# Nanobody substitutions at the interface with a Pseudoclavibacter EIIA component

The target was the ascorbate-specific PTS system EIIA component from Pseudoclavibacter.

Target sequence: MNAQATPELQFDSTSVRLAEHALDWRQAVGQMGELLAERGFAKSGYTSNMVRVIERFGPYVVVGPGVALVHARPGEETIENGLAVITYPEGVGFGHARYDPVRVVVGMTATSASEHLKLIAALAKTFDNDAVLGELIAAASPESLVELLKPRLVAAGLLVA

Starting nanobody (VHH) binder, numbered sequentially like the target: QVQLQESGGGLVQAGGSLRLSCAASGQISSIDAMGWFRQAPGKEREFVALIFWRIGYTYYADSVQGRFTISRDNAETTVYLQMNSLKPEDTAVYYCAATTIFNGLDPSDWDYWGQGTQVTVSS

This is the structural model for those sequences.
């Protein structure tokens, strides 16, 4: 087993796209899948796995007001632990009765079931905060979004300062 | 503090179904996850299923995937385990558990436990 700096979650400004547009949640998940693949976090098949999760479980991926956490189980399509963020100022419907429209889509990948569950738990807590949504949508650059979010991810044990 | 009380255990024939309930009380707003573990005679306690309290995400041990369903009520004070297509190897004492910080699926990672309810599946 190769020991790495803890945590091994990969996240920087190249994992962020601001002010995107999507006609529906399928397009938004597709855009996230493309970003995760571009960053080397997942293979292209991960997109369809994420779509399948949403089709089966409905809007559970919407974890707070305006925030969706899109993911799929670790498997052949996952390469490393990664996080990506895309903002949608005009909103995207995910079908959540209370928290729609979604304006921030957070994508994640994990290489084991244990890491997957830890990431879900920590990220759900991180984004269960109305002020975070407003700050992320207002971010002027991918770099500033990372600086806004990084202290929260460090506090959650997902990144090293 | 969180208190957990299981109910719904019993004797059932293979292929049958049972529904377990776990009533939670106390400071339940601090809970990250609730779940079910089981312990067969002579074996260690093992993970069965969980639900992340705030978001409703569910996860299952491979041995029960597709046969068991974990859920919670609208008031979010009771967690259920629907057990279908039961097999003799599902015979165990089933424990409801909760944790305020999710760290893993080992029993030692979980803070609060119920007293357990016996499930016996006859062949």
């Amino acid at each position: 087993m190769n020991a790495q700096a803890t945590p091994e979650l990969q996240f920087d400004s190249t994992s962020v796209r601001l002010a995107e547009h999507a006609l529906d949640w399928r397009q938004a998940v597709g855009q996230m899948g493309e970003l995760l693949a571009e960053r080397g976090f997942a293979k292209s098949g991960y997109t369809s796995n994420m779509v399948r999760v949403i089709e089966r479980f409905g809007p559970y991926v919407v974890v707070g007001p305006g925030v969706a956490l899109v993911h799929a189980r670790p498997g052949e399509e996952t390469i490393e632990n990664g996080l990506a963020v895309i903002t949608y100022p005009e909103g995207v419907g995910f079908g959540h009765a209370r928290y729609d429209p979604v304006r921030v889509v957070v994508g994640m990948t994990a290489t084991s079931a244990s890491e997957h569950l830890k990431l879900i738990a920590a990220l759900a807590k991180t984004f269960d905060n109305d002020a975070v949504l407003g700050e992320l949508i207002a971010a002027a650059s991918p770099e500033s979004l990372v600086e806004l979010l990084k202290p929260r991810l460090v506090a959650a044990g997902l990144l090293v300062a | 503090q969180v208190q957990l009380q299981e109910s719904g255990g019993g004797l059932v024939q293979a292929g049958g179904s049972l529904r377990l309930s776990c009533a939670a009380s106390g400071q339940i707003s601090s809970i990250d996850a609730m779940g079910w573990f089981r312990q067969a005679p002579g074996k260690e306690r093992e993970f069965v299923a969980l639900i992340f309290w705030r978001i409703g995400y569910t996860y299952y041990a491979d041995s029960v995937q597709g046969r068991f369903t974990i859920s919670r009520d609208n008031a979010e004070t009771t967690v259920y385990l629907q057990m279908n297509s039961l097999k003799p190897e599902d015979t165990a004492v089933y424990y409801c558990a909760a944790t305020t910080i999710f760290n893993g699926l080992d029993p030692s990672d979980w803070d609060y436990w119920g007293q357990g309810t016996q499930v016996t599946v006859s062949s």

All structures and effects on binding were predicted computationally rather than measured.

## R54Q/I55M

In the binder's CDR2, Arg54 formed a salt bridge with target Asp128, and Ile55 lay against target Val63 and Ala124. With R54Q/I55M in place, the binder was predicted to fall far short of the starting design, which remained the current lead. No reliable complex was obtained, so neither the lost charge nor the reshaped hydrophobic side chain could be singled out.

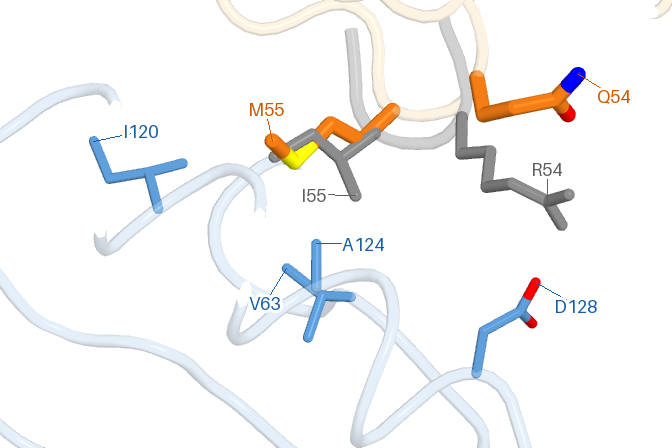
R54Q/I55M with target Val63, Ile120, Ala124 and Asp128, showing old side chains in gray, new ones in orange and target residues in blue. Here and below, any dashes link polar atoms that lie close in one sampled model; only those that persist from model to model count as bonds in the text.

## Y59W

Binder Tyr59 (CDR2) hydrogen-bonded to target Arg73 and contacted Arg73, Ala113 and Leu117. In silico, Y59W looked like an upgrade, and it became the current lead. Trp59 gave up the hydrogen bond but kept those neighbors and reached target His116. Broader coverage by the indole ring probably outweighed the lost bond.

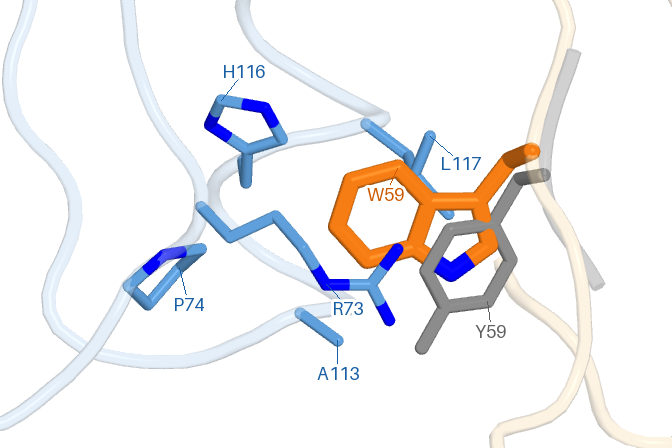
Y59W with target Arg73, Ala113, His116 and Leu117.

## R54I/I55L

Binder Arg54 paired with target Asp128, while Ile55 touched target Val63 and Ala124. With R54I/I55L, the binder was expected to bind far less tightly than the current lead, and the pair was dropped. Leu55 kept the same partners, whereas Ile54 made no lasting contact. This suggested that the salt bridge mattered, although neither substitution was isolated.

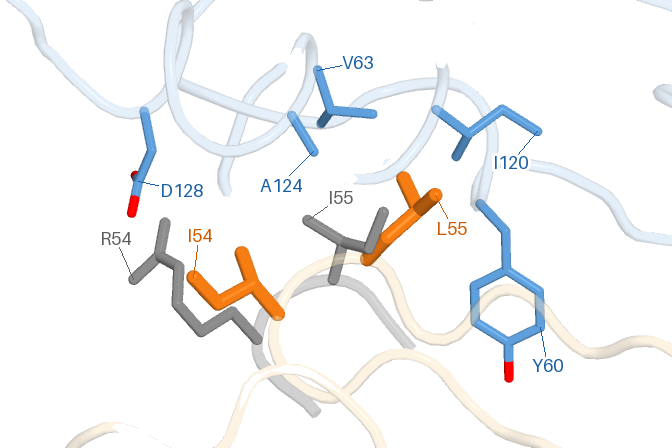
R54I/I55L with target Val63, Ala124 and Asp128.

## G104S

Binder Gly104 (CDR3) only grazed target Ser114. The G104S candidate was predicted to bind about as well as the current lead and was not adopted. Ser104 made the same marginal contact, so its hydroxyl apparently added little.

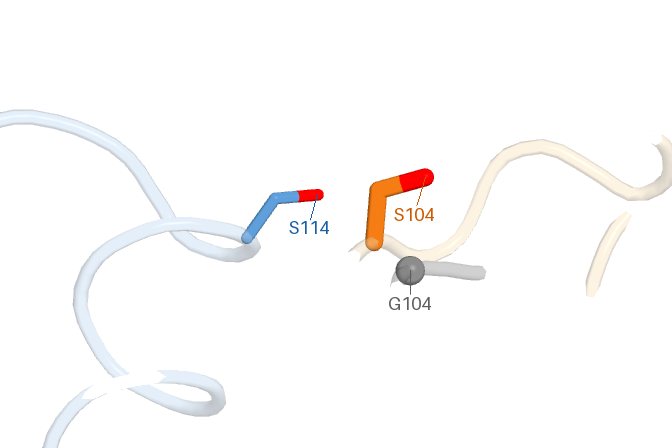
G104S with target Ser114.

## Y57L

The ring of binder Tyr57 (CDR2) rested against target Tyr60, His71 and Ile120. The computed verdict on Y57L was an impaired binder, leaving the current lead unchanged. Leu57 retained only Ile120, probably because a shorter aliphatic side chain could not reach the target's aromatic rings.

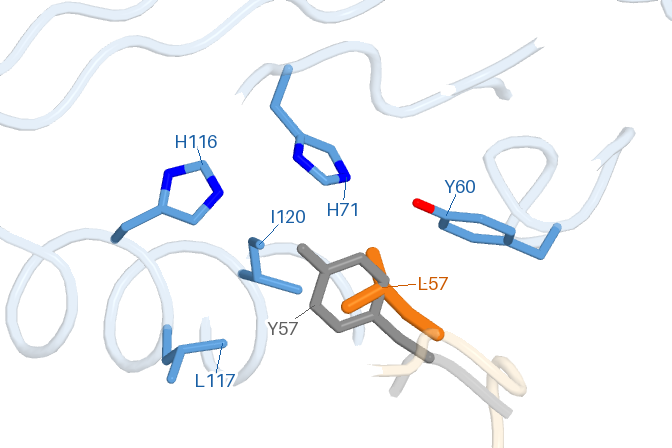
Y57L with target Tyr60, His71 and Ile120.

## Y57Q

Y57Q put a polar amide in place of the same binder ring beside target Tyr60, His71 and Ile120. Predicted affinity was far lower than the current lead's, and the candidate was set aside. Gln57 hydrogen-bonded to the backbone of target Tyr60 and touched target Val63, which apparently did not compensate for the lost ring packing.

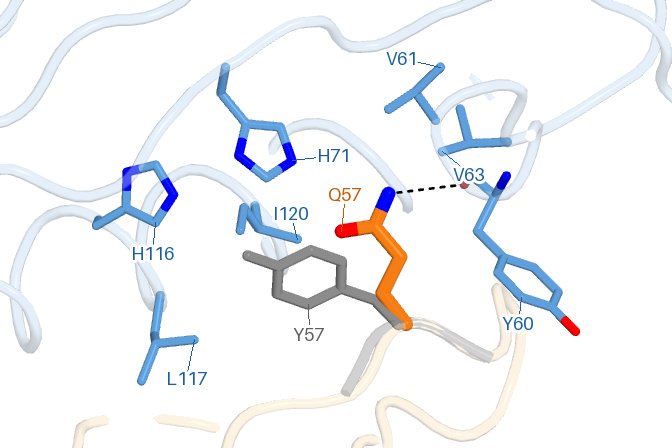
Y57Q with target Tyr60, Val63, His71 and Ile120.

## F52H/R54E

Binder Phe52 (CDR2) covered target Leu117, Ile120 and Ala121, and Arg54 paired with target Asp128. With F52H/R54E in place, the modelled binder greatly underperformed the current lead and was discarded. Its placement on the target was uncertain. A polar ring on a hydrophobic patch, or a carboxylate facing Asp128, could each have been unfavorable.

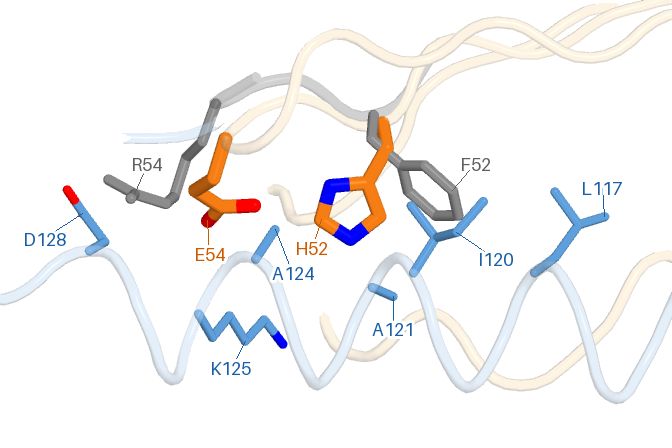
F52H/R54E laid onto the earlier design's pose, with target Leu117, Ile120, Ala121 and Asp128.

## I55L/L105Y

Binder Ile55 contacted target Val63 and Ala124, and Leu105 (CDR3) leaned on target Leu117. In silico, I55L/L105Y looked like a large downgrade, and the current lead stood. The model found no dependable binding mode. Tyrosine may have been too bulky beside Leu117, but I55L had also appeared in an earlier large loss and could not be cleared.

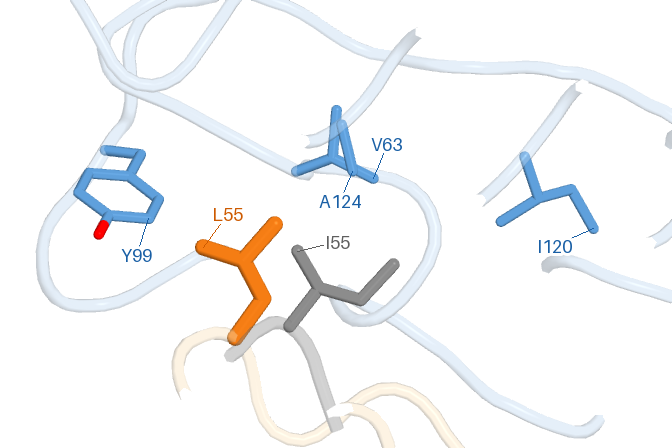
I55L with target Val63, Ile120 and Ala124.

## W59F/T100L

Binder Trp59 spanned target Arg73, Ala113, His116 and Leu117, while Thr100 (CDR3) brushed target Lys125. With W59F/T100L, binding was expected to be weaker than the current lead's, and neither substitution was kept. Phe59 lost His116, and Leu100 had no consistent target partner. This fitted a preference for the larger ring at position 59, though T100L may have contributed.

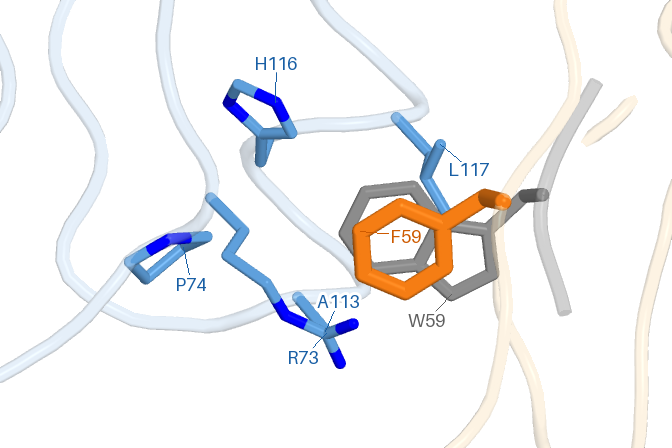
W59F with target Arg73, Ala113, His116 and Leu117.

## D32N/W59K

Binder Asp32 (CDR1) formed a salt bridge with target Lys125, and Trp59 lay across target Arg73, Ala113, His116 and Leu117. The D32N/W59K candidate was predicted to bind far worse than the current lead and was dropped. Its contacts could not be assigned reliably. Plausible causes were the neutralized aspartate, the missing indole and a new positive charge near Arg73.

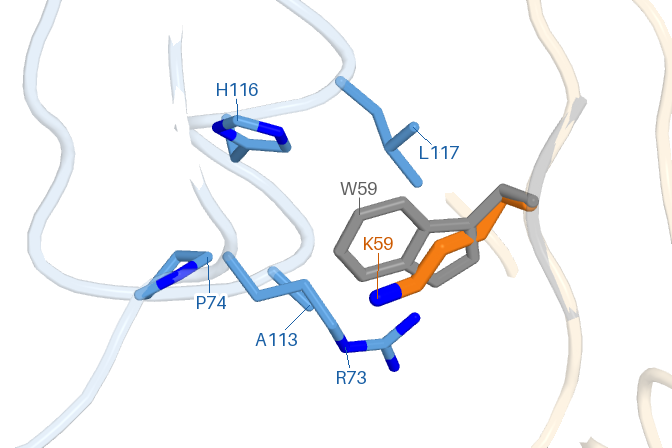
W59K superimposed on the earlier design's pose, with target Arg73, Ala113, His116 and Leu117.

## I55F/F102I

Binder Ile55 touched target Val63 and Ala124, and Phe102 (CDR3) touched target Leu117 and Lys118. Modelling judged I55F/F102I a poorer binder than the current lead, which was retained. Phe55 added target Ile120, but Ile102 lost Lys118 and binder Trp59 lost target Ala113. Elsewhere, binder Leu50 reached target Leu117, and hydrogen bonds joined binder Tyr57 to target His71 and the binder's Tyr60 backbone to target Arg73. These mixed changes did not explain the decline.

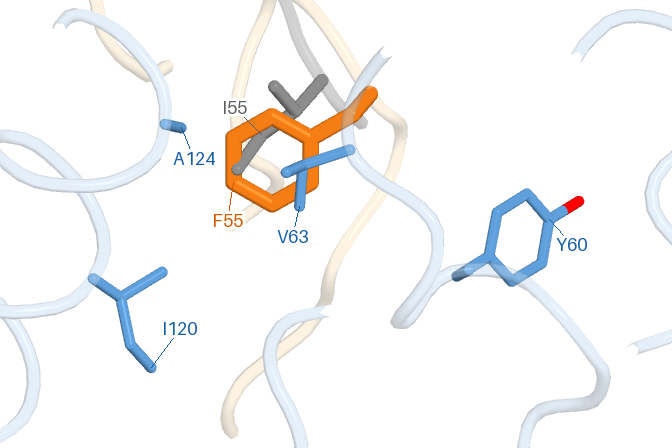
I55F with target Val63, Ile120 and Ala124.

## D32N/Y57R

Binder Asp32 paired with target Lys125, and Tyr57 sat against target Tyr60, His71 and Ile120. Computed affinity for D32N/Y57R was far below the current lead's, and the candidate was discarded. No trustworthy complex emerged. Losing the tyrosine ring had been costly before, and removing the aspartate's charge may have added to the penalty.

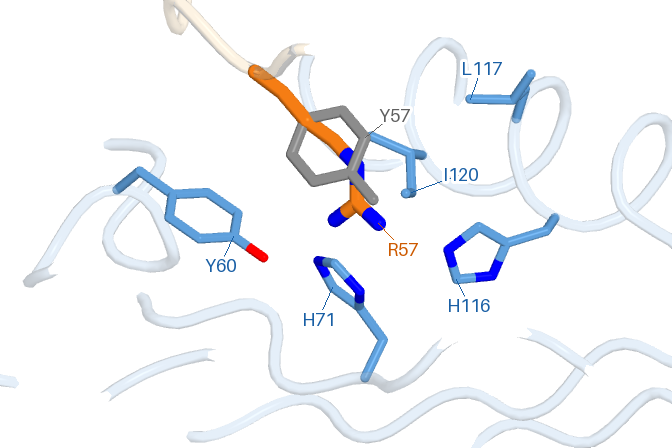
Y57R laid onto the earlier design's pose, with target Tyr60, His71 and Ile120.

## F52M/G104H

Binder Phe52 contacted target Leu117, Ile120 and Ala121, while Gly104 skimmed target Ser114. With F52M/G104H in place, the binder was predicted to roughly match the current lead and did not replace it. Met52 lost Ile120, whereas His104 packed against Ser114 and hydrogen-bonded to it. Binder Tyr57 gained target Leu117, and binder Arg54 met the similarly charged target Lys125. Gains and losses may have cancelled.

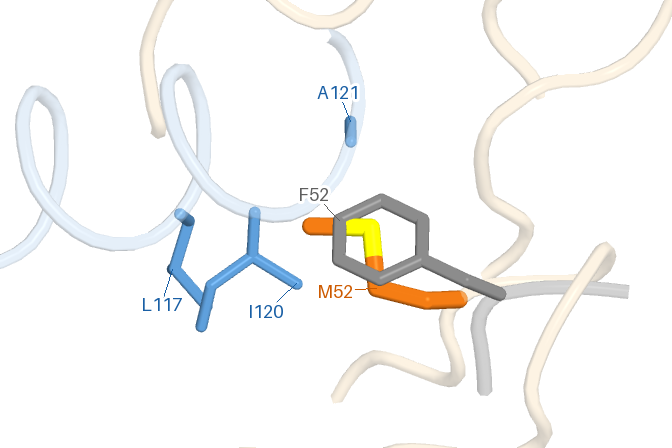
F52M with target Leu117, Ile120 and Ala121.

## F52P

F52P replaced the binder ring over target Leu117, Ile120 and Ala121 with proline. In silico it looked like a severe downgrade, and the current lead stood. The binder could not be placed with confidence. Proline has little reach and no backbone NH, so it may have both uncovered the patch and distorted CDR2.

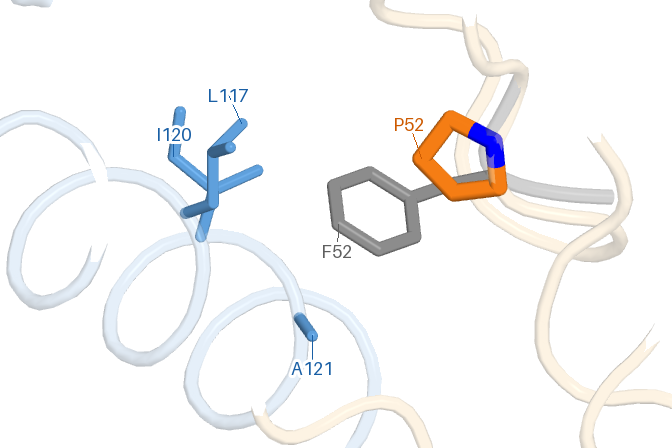
F52P superimposed on the earlier design's pose, with target Leu117, Ile120 and Ala121.

## F52L/G104S

This candidate changed binder Phe52, over target Leu117, Ile120 and Ala121, together with Gly104, at the edge of target Ser114. F52L/G104S was predicted to bind better and became the current lead. Leu52 kept Ile120 and Ala121, binder Leu50 picked up Leu117, and binder Arg54 contacted target Lys125 despite their like charges. Ser104 still scarcely reached Ser114. Because G104S alone had been neutral, the gain probably came from leucine fitting the helical surface better.

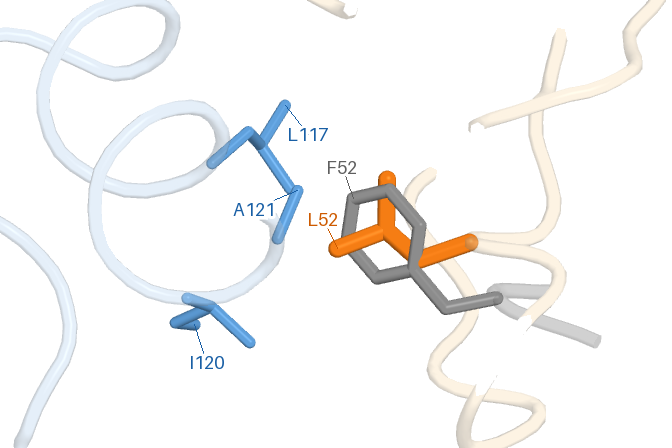
F52L with target Leu117, Ile120 and Ala121.

## L50R

Binder Leu50 (CDR2) now rested on target Leu117. The computed verdict on L50R was a badly impaired binder, so the current lead was kept. No credible binding mode was found, possibly because a long, charged side chain could not be accommodated in this hydrophobic cluster.

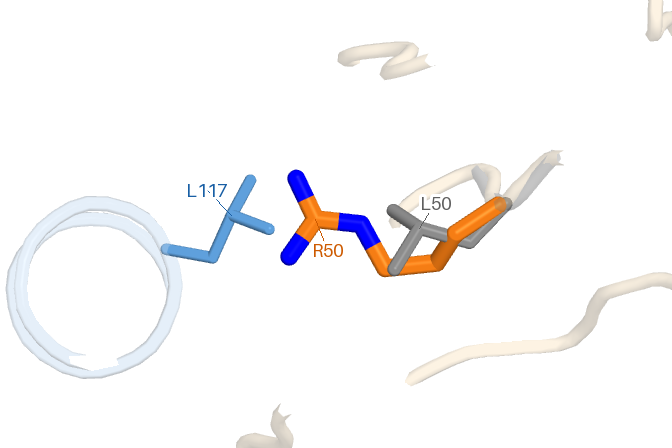
L50R laid onto the earlier design's pose, with target Leu117.

## I31T/I101V

Neither binder Ile31 (CDR1) nor Ile101 (CDR3) touched the target consistently. Predicted affinity was higher with I31T/I101V, which became the current lead. Thr31 and Val101 also lacked stable contacts, but adjacent binder residues gained some: Asp32 with target Ala121, and Phe102 with target Ser114. One or both smaller side chains may have let the loops settle closer.

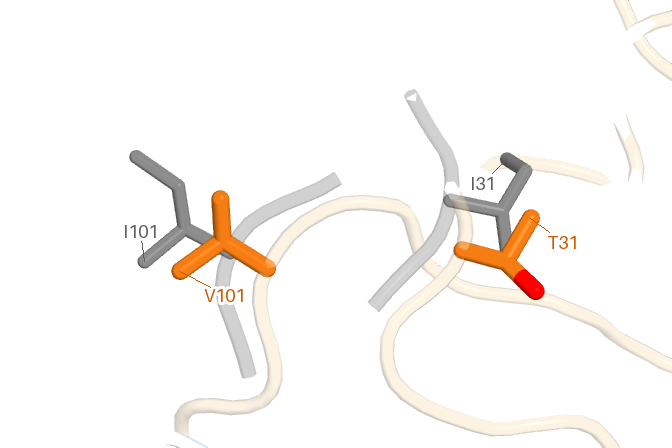
I31T/I101V, with no target residue close enough to be drawn.

## W59Y/L105S

Binder Trp59 covered target Arg73, Ala113, His116 and Leu117, while Leu105 touched target Leu117 and made a backbone hydrogen bond to target Ser114. With W59Y/L105S, the binder was expected to bind far less tightly than the current lead, and the pair was rejected. Tyr59 kept only Ala113 and Leu117, and Ser105 had no persistent contact. Binder Asp32 also lost target Ala121, Leu52 lost target Leu117, and Tyr57 lost a hydrogen bond to target His116. Shrinking both side chains seemed to loosen the wider interface.

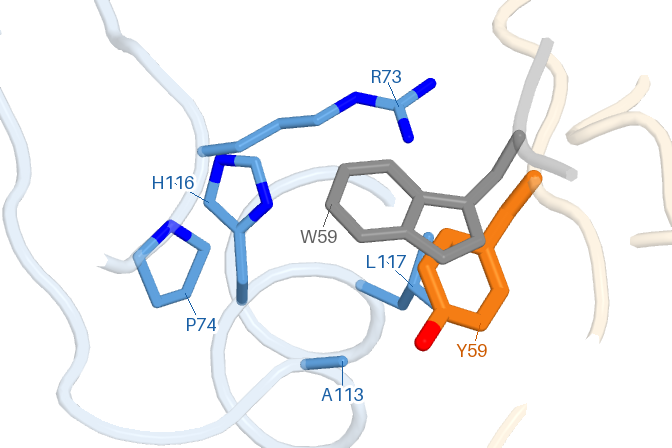
W59Y with target Arg73, Ala113, His116 and Leu117.

## Final design: I31T/F52L/Y59W/I101V/G104S

The best design overall carried I31T/F52L/Y59W/I101V/G104S. It was predicted to bind far better than the starting design, and its interface was modelled with confidence.

Final sequence: QVQLQESGGGLVQAGGSLRLSCAASGQISSTDAMGWFRQAPGKEREFVALILWRIGYTWYADSVQGRFTISRDNAETTVYLQMNSLKPEDTAVYYCAATTVFNSLDPSDWDYWGQGTQVTVSS

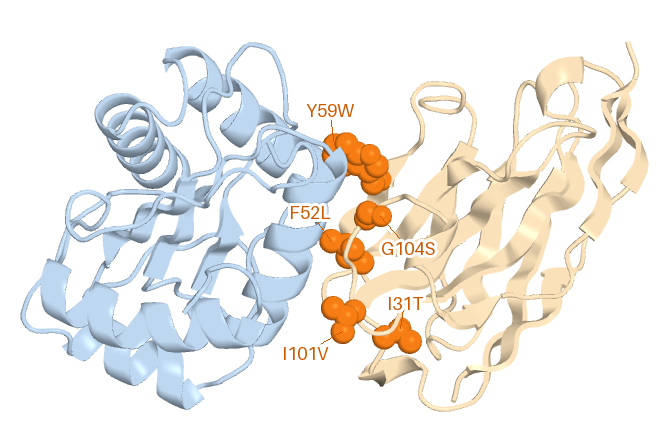
The final complex, with the target in pale blue, the binder in pale orange and the substituted side chains as orange spheres.

The predictions favored hydrophobic coverage of the target's helical face around Leu117, Ile120 and Ala121, supplied by binder Leu50, Leu52, Phe102 and Leu105, with Ile55 on nearby target Val63. They also favored large aromatics in CDR2: Tyr57 against target His71 and Ile120, and Trp59 spanning target Arg73 and His116. Smaller residues at binder positions 31 and 101 helped as a pair, apparently indirectly.

Keeping binder Asp32 opposite target Lys125 was favored, as was keeping Arg54, although neither was substituted alone and the final model lacked the Arg54 salt bridge to target Asp128. The predictions disfavored arginine at binder position 50, proline at 52 and loss of the ring at 57. On the weaker evidence of paired substitutions, they also argued against replacing binder Ile55, Phe102 or Leu105, or placing lysine at position 59.